# Tuning a nanobody against CdiI

The target was the immunity protein CdiI from *Burkholderia pseudomallei*.

Target sequence: MNIDLQRRYDSSDDFFSLGGSVVMKLSADAAIAVCERAGQHGLVVARIEGGIWHFPGFEARLDCIWDGIDPPVDVGVAEQNNLAAAEFVRSESQEHDVFVVTAPEITGW

Starting nanobody, numbered sequentially along the chain: EVQLVESGGGLVQPGGSLTLSCAASGFAVSNYIMAWYRQAPGKKRELVAGIFKGDRTDYMDSVKGRFTISRDNAKNSVYLQMNSLRAEDTAVYYCAATPPPGSLKEESLQYWGQGTLVTVSS

In silico complex, binder last:
Amino acid sequence: MNIDLQRRYDSSDDFFSLGGSVVMKLSADAAIAVCERAGQHGLVVARIEGGIWHFPGFEARLDCIWDGIDPPVDVGVAEQNNLAAAEFVRSESQEHDVFVVTAPEITGW
Amino acid sequence: EVQLVESGGGLVQPGGSLTLSCAASGFAVSNYIMAWYRQAPGKKRELVAGIFKGDRTDYMDSVKGRFTISRDNAKNSVYLQMNSLRAEDTAVYYCAATPPPGSLKEESLQYWGQGTLVTVSS
Repeated sequence: MNIDLQRRYDSSDDFFSLGGSVVMKLSADAAIAVCERAGQHGLVVARIEGGIWHFPGFEARLDCIWDGIDPPVDVGVAEQNNLAAAEFVRSESQEHDVFVVTAPEITGW
Repeated sequence: EVQLVESGGGLVQPGGSLTLSCAASGFAVSNYIMAWYRQAPGKKRELVAGIFKGDRTDYMDSVKGRFTISRDNAKNSVYLQMNSLRAEDTAVYYCAATPPPGSLKEESLQYWGQGTLVTVSS
């Protein structure tokens, strides 16, 4: 298995190279970078789920869930959506330290 | 025009049950993030429950196991089933909604109903 389900990853590069959508647990900084770079990888952020990291898992929080626009979407809509996703993580990072990002292809699931 | 109209509030004894309804117009409830908030006298308005696309639901800890949020797309309505009511559940309950992208945070919810009063008293 390429993704360690008991690990919180600190790099957005790992998200893109390993296919982290839905499964990879990310630090706040990594999640922000994933959202900001998603468009370059042809992705749109459809959901963010965050919470409190408790190795080897995390406590999901109701106040740390964000829904984005579902594909298919055009590039401009995806860019605006993905910036809003990054802003959500940025604002939540003061209280929450783990995030899971769901990021399908802009063209569709 | 988007409208949210709550109903079903009233006076109920501790341990009782009540169902709140939120009738939506101007949008399809299946496409929106929907929430119930409540505000007790002298307190800040607080999130009670939310429902996202795909009918993923979440609840504040104090109501988990007692309250259930659901939606009926055919009636374009959202519901809050409240069981095992306690005095501290006394509040005005608000239905709120926003189109994606967004969250359940108060500042993210664009549309609000006028509220329905729930009183839990002996």

Every structure and outcome here came from a model's prediction, not from an experiment.

## The CDR2 and CDR3 loops

According to the prediction, the first step, Phe52→Met, Ser103→Val and Leu104→Met, made the binder far worse at holding the target. The original side chains had rested against the target's Leu62, Ile65, Trp66, Asp67 and Phe88. The mutant could not be placed reliably, so the starting design remained the template, the basis for further mutations.

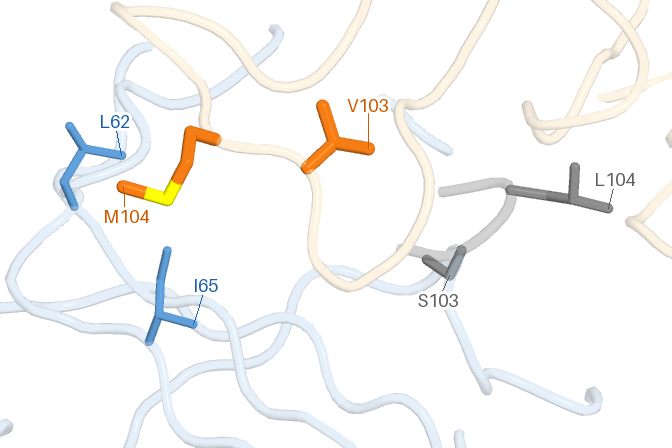
Ser103→Val and Leu104→Met near target Leu62 and Ile65 (blue), with old side chains (gray) overlaid on the pose of the new (orange). Only one of the repeated predictions is pictured each time, with dashes for its possible hydrogen bonds; the text follows the consensus of the predictions, so the two can differ.

The Phe52→Lys, Lys53→Tyr and Pro101→Arg variant was predicted to bind far worse. It gave up a ring lying against target Ile65 and a salt bridge to target Asp70, but no trustworthy pose showed which loss mattered.

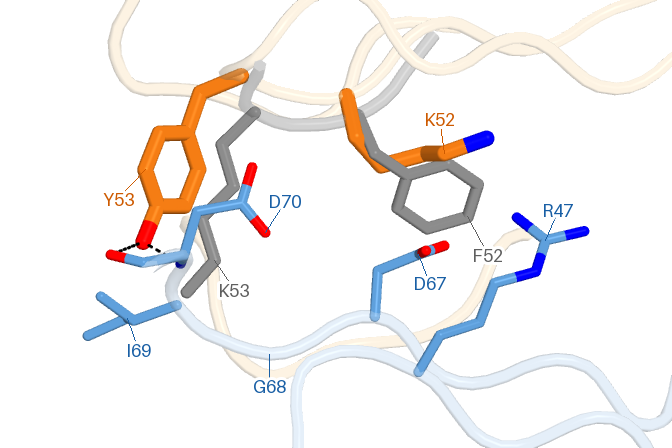
Lys53→Tyr and Phe52→Lys near target Arg47, Asp67 and Asp70, with the old binder overlaid on the new pose.

Gly54→Tyr, Gly102→Ser and Ser103→Asn likely favored complex formation, and this became the template. Tyr54 added a hydrogen bond to target Asp70, where glycine had made no lasting contact. Ser102 kept the backbone hydrogen bond to target Asp67, and Asn103 still leaned on target Trp66 and Phe88. The added bond may have helped, though no mutation was tested alone.

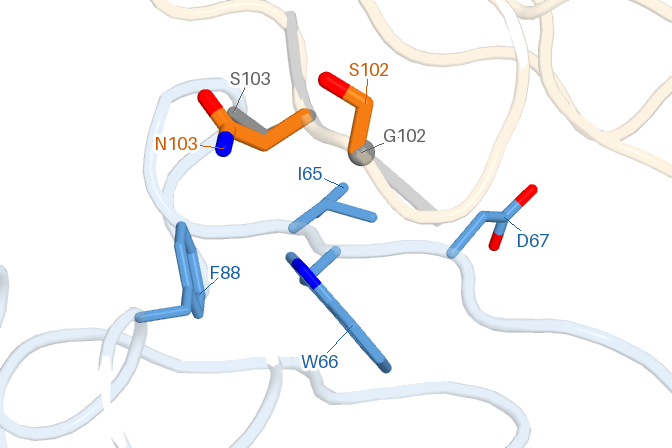
Ser103→Asn and Gly102→Ser beside target Trp66, Asp67 and Phe88.

The Phe52→Asn, Tyr59→Met and Pro101→Leu form gripped the target far less tightly in the model. Asn52 hydrogen-bonded to target Asp67 but lost the ring's contacts with target Leu62 and Ile65. Leu101 reached target Asn81 and the Asp67 backbone, while position 59 stayed peripheral. New polar contacts apparently could not replace hydrophobic packing.

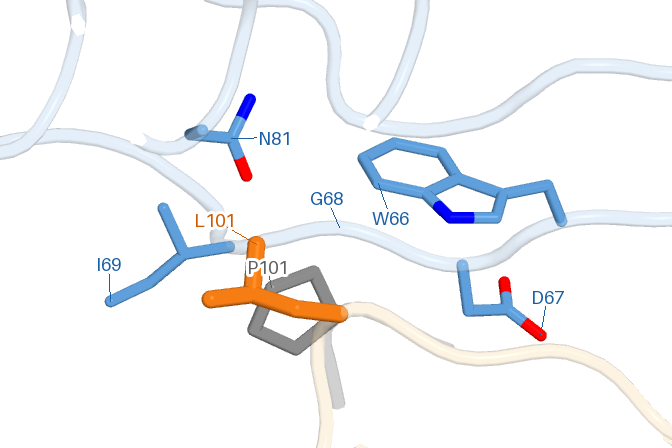
Pro101→Leu beside target Trp66, Asp67 and Asn81.

## Around the target's Asp67 and Asp70

Honestly, the Lys53→Arg and Asp58→Gly mutant looked like an improvement in the prediction, and it became the template. Arg53 kept the salt bridge to target Asp70 and the hydrogen bond to the target's Gly68 backbone, but shed lysine's other contacts. Gly58 only grazed target Leu62, while binder Met60 and Leu104 settled against it, a possible source of the gain.

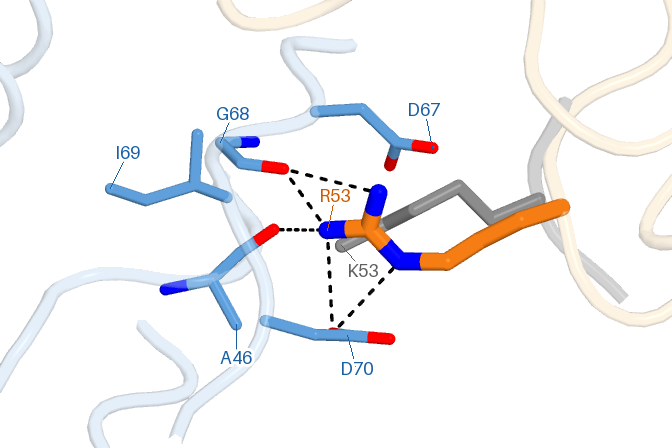
Lys53→Arg beside target Ala46, Gly68 and Asp70.

For Arg53→Ser, Arg56→Ser and Lys105→Gly, computed binding was lower. The serines hydrogen-bonded to target Asp67 and Arg47, but the salt bridges to target Asp70 and Glu92 vanished. Removing so much positive charge probably suited this acidic surface poorly.

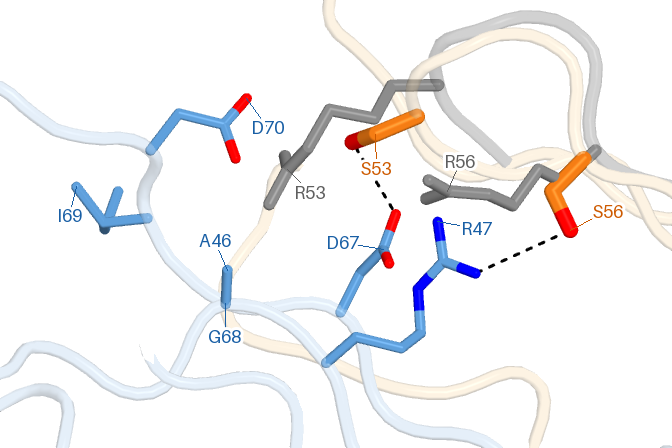
Arg53→Ser and Arg56→Ser beside target Arg47, Asp67 and Asp70.

According to the prediction, Ile33→Leu with Gly58→Asp made the binder no better or worse at holding the target, so the template stayed. Leu33 touched target Asp67 as isoleucine had. Asp58 met target Ile65 and binder Arg53 gained a salt bridge to target Asp67, perhaps offset by binder Met60 and Leu104 leaving target Leu62.

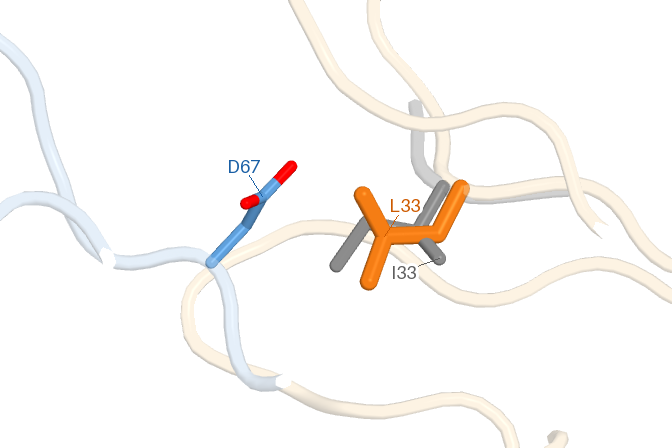
Ile33→Leu beside target Asp67.

The Arg53→Asn, Tyr59→Val and Ser102→Tyr variant bound far worse in the model. Short, neutral Asn53 lost arginine's bonds to target Gly68 and Asp70. Val59 remained marginal, and Tyr102 kept the backbone bond to target Asp67 while adding bulk against it. Either the lost bonds or the bulk could have hurt.

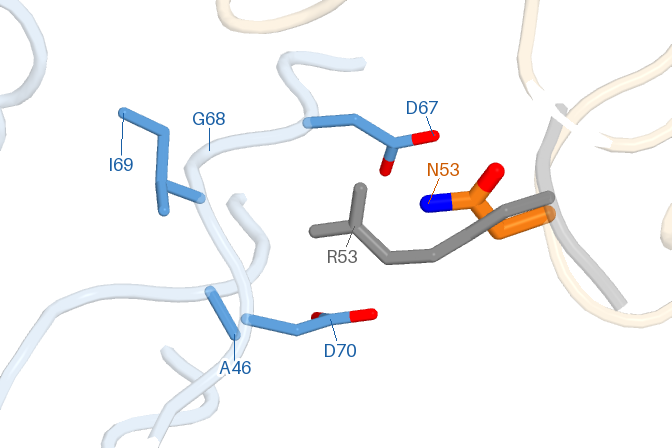
Arg53→Asn beside target Asp67, Gly68 and Asp70.

Ile33→Asn, Tyr54→Glu and Pro100→Arg were predicted to disfavor complex formation. Arg100 still lay against target Asp67, but Asn33 hardly reached it. Glu54 lost the hydrogen bond to target Asp70, plausibly because carboxylates repel each other.

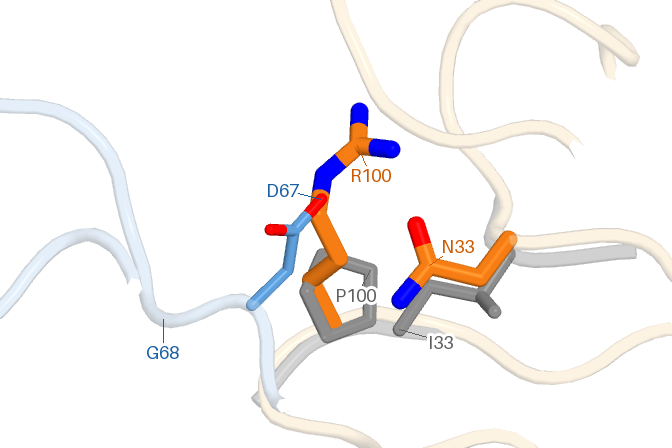
Pro100→Arg and Ile33→Asn beside target Asp67 and Gly68.

The Ser30→Arg, Arg53→Ser and Asn103→Ser form was expected to grip about as tightly as the template and was not kept. Arg30 found no steady partner, and Ser103 still touched target Trp66 and Phe88. Ser53 traded arginine's bonds to target Gly68 and Asp70 for hydrogen bonds to Asp67, suggesting that the salt bridge was replaceable here.

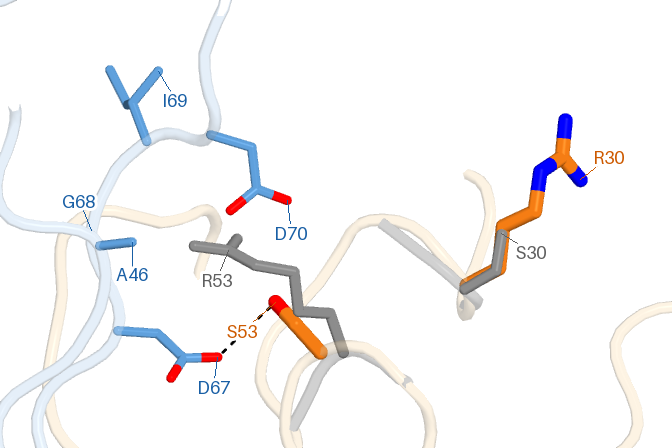
Arg53→Ser and Ser30→Arg, with target Asp67, Gly68 and Asp70.

For Arg53→Ser with Tyr54→Gly, predicted binding was slightly lower. Ser53 made the same trade, but Gly54 also dropped tyrosine's hydrogen bond to target Asp70. Releasing that aspartate from both positions may explain the small cost.

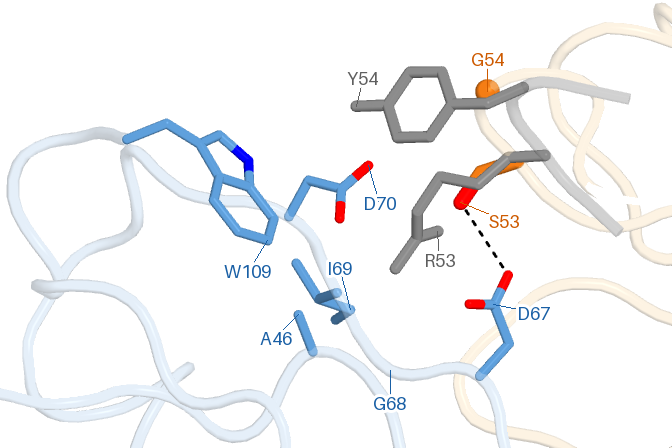
Arg53→Ser and Tyr54→Gly near target Asp67, Asp70 and Trp109.

According to the prediction, Phe52→Lys, Pro100→Leu and Ser102→Val made the binder far worse at holding the target. The replaced residues had all contacted target Asp67. No dependable pose emerged, though swapping the ring on target Ile65 for a charge was a reasonable suspect.

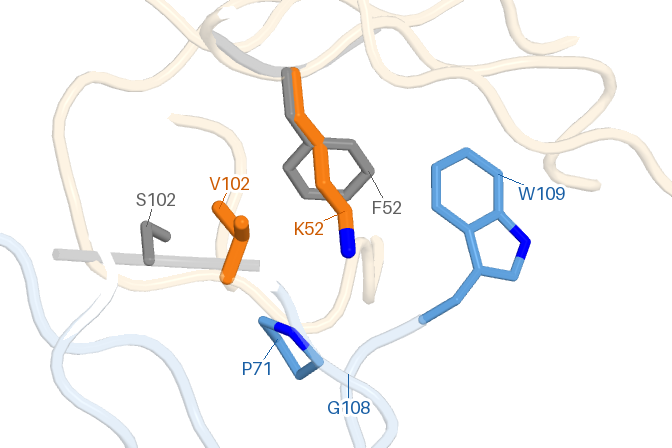
Phe52→Lys and Ser102→Val near target Pro71, Gly108 and Trp109, with the old binder overlaid on the new pose.

The Ile33→Leu, Arg53→Lys and Gly58→Asp variant was predicted to bind slightly better and became the template. Lys53 kept the salt bridge to target Asp70 and restored hydrogen bonds to target Ala46 and Asp67. Asp58 touched target Leu62, and binder Lys105 gained a salt bridge to target Glu95. The other two mutations had been neutral together, so lysine seemed to supply the edge in this background.

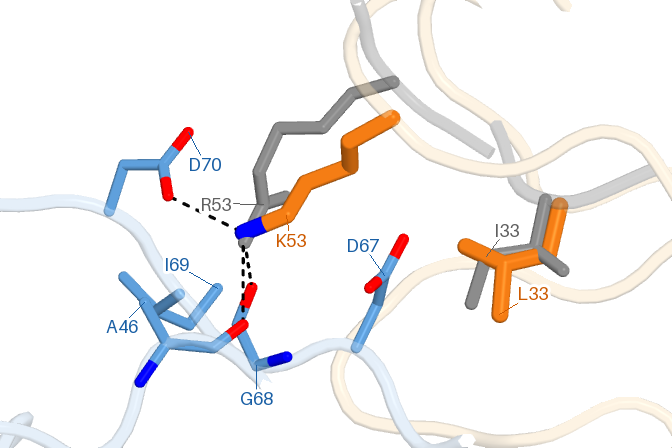
Arg53→Lys and Ile33→Leu beside target Ala46, Asp67 and Asp70.

## The hydrophobic patches and their charged neighbors

Phe52→His with Lys105→Asn strongly disfavored complex formation in the model. His52 hydrogen-bonded to target Asp67 but left target Leu62 and Ile65, much as asparagine had, so a polar ring seemed a poor substitute. Asn105 offered only a hydrogen bond to target Glu92, where lysine had formed salt bridges with Glu92 and Glu95.

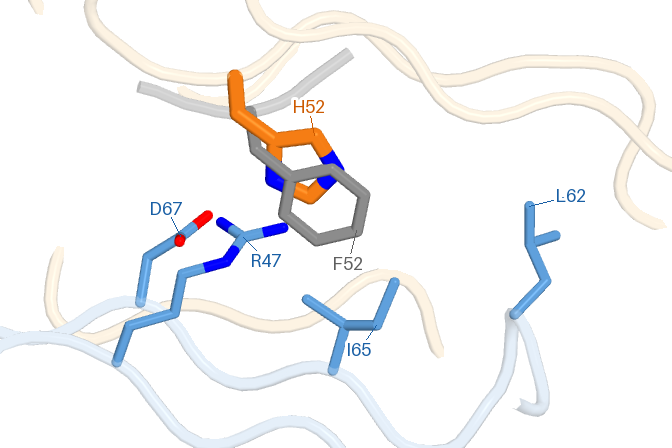
Phe52→His beside target Leu62, Ile65 and Asp67.

The Lys53→Ile, Arg56→Glu and Asp58→Leu form had a far weaker predicted grip. Ile53 retained only its backbone hydrogen bond to target Asp67. Glu56 paired with target Arg47 but approached the like charge of target Glu49. These costs presumably outweighed Leu58's added packing against target Ile65.

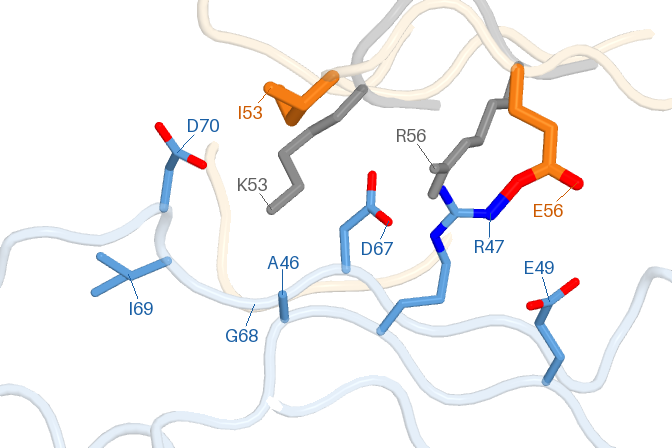
Lys53→Ile and Arg56→Glu beside target Arg47, Glu49, Asp67 and Asp70.

Honestly, the Tyr54→Arg, Pro100→Lys and Pro101→Met mutant looked like a large step backward in the model. The contacts did not explain it: Arg54 formed a salt bridge with target Asp70, Lys100 stayed marginal, and Met101 left target Trp66 but reached Gln80 and Asn81. Perhaps the rigid prolines had held CDR3 in shape.

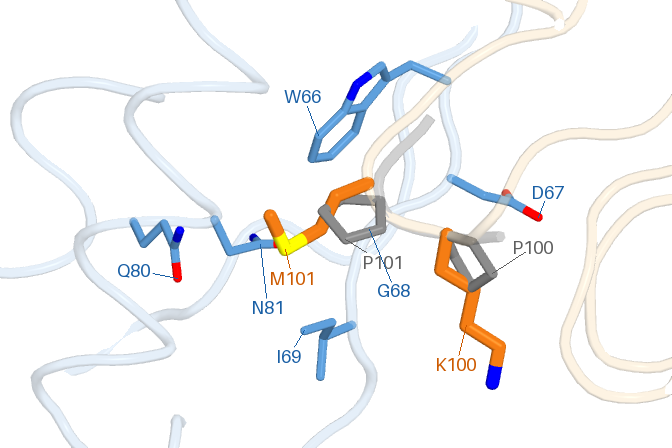
Pro101→Met and Pro100→Lys near target Trp66, Asp67, Gln80 and Asn81.

For Tyr59→Trp with Asn103→Tyr, computed binding was lower. Trp59 still only brushed target Leu62, and Tyr103 met target Trp66 and Phe88 as asparagine had. The larger rings found no new partners, and scattered shifts elsewhere gave no clear cause.

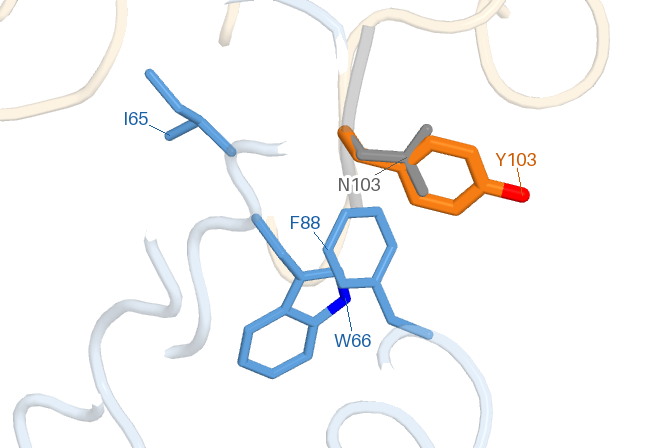
Asn103→Tyr beside target Ile65, Trp66 and Phe88.

According to the prediction, Lys53→Ser, Arg56→Ser and Asn103→Ser made the binder worse at holding the target. Ser103 kept its packing, and the other serines hydrogen-bonded to target Arg47 and Asp67. That apparently did not compensate for the lost salt bridges from binder Lys53 to target Asp70 and from binder Lys105 to target Glu95.

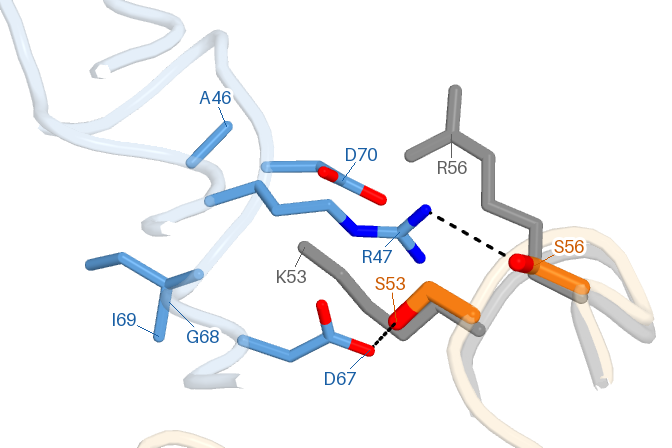
Lys53→Ser and Arg56→Ser beside target Arg47, Asp67 and Asp70.

## The whole interface

The best design carried Ile33→Leu, Gly54→Tyr, Gly102→Ser and Ser103→Asn, and was predicted to bind far better than the starting nanobody.

Final sequence: EVQLVESGGGLVQPGGSLTLSCAASGFAVSNYLMAWYRQAPGKKRELVAGIFKYDRTDYMDSVKGRFTISRDNAKNSVYLQMNSLRAEDTAVYYCAATPPPSNLKEESLQYWGQGTLVTVSS

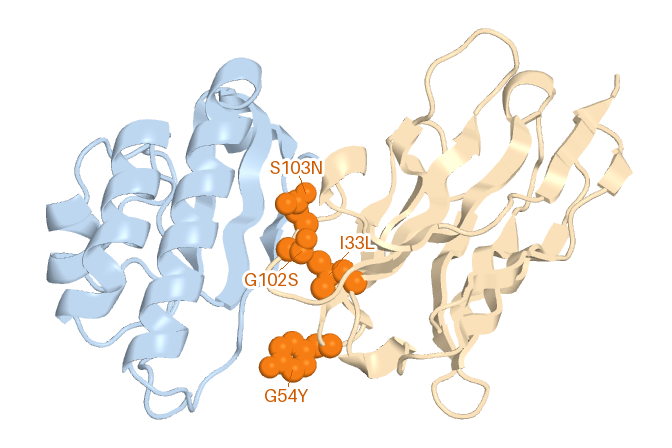
The final complex, with the target pale blue, the binder pale orange and the side chains that differ from the start as orange spheres.

The predictions favored a binder with hydrophobic Phe52 against the target's Leu62 and Ile65, and with positive charges and hydrogen-bond donors facing its acidic residues. Binder Lys53 and Tyr54 served target Asp70, and binder Lys105 served target Glu92 and Glu95. In CDR3, they favored rigid Pro101, small Ser102 with its backbone bonded to target Asp67, and a compact polar residue at 103 against target Trp66 and Phe88.

Because mutations came in groups, the lessons for single positions remain inferences. Still, every variant that replaced binder Phe52 or Pro101 fared far worse, and every one that replaced Arg56, Pro100 or Lys105 lost ground. The predictions favored leaving those residues in place, and avoiding polar side chains at 52, added negative charge at 54 or 56, and the removal of several positive charges at once.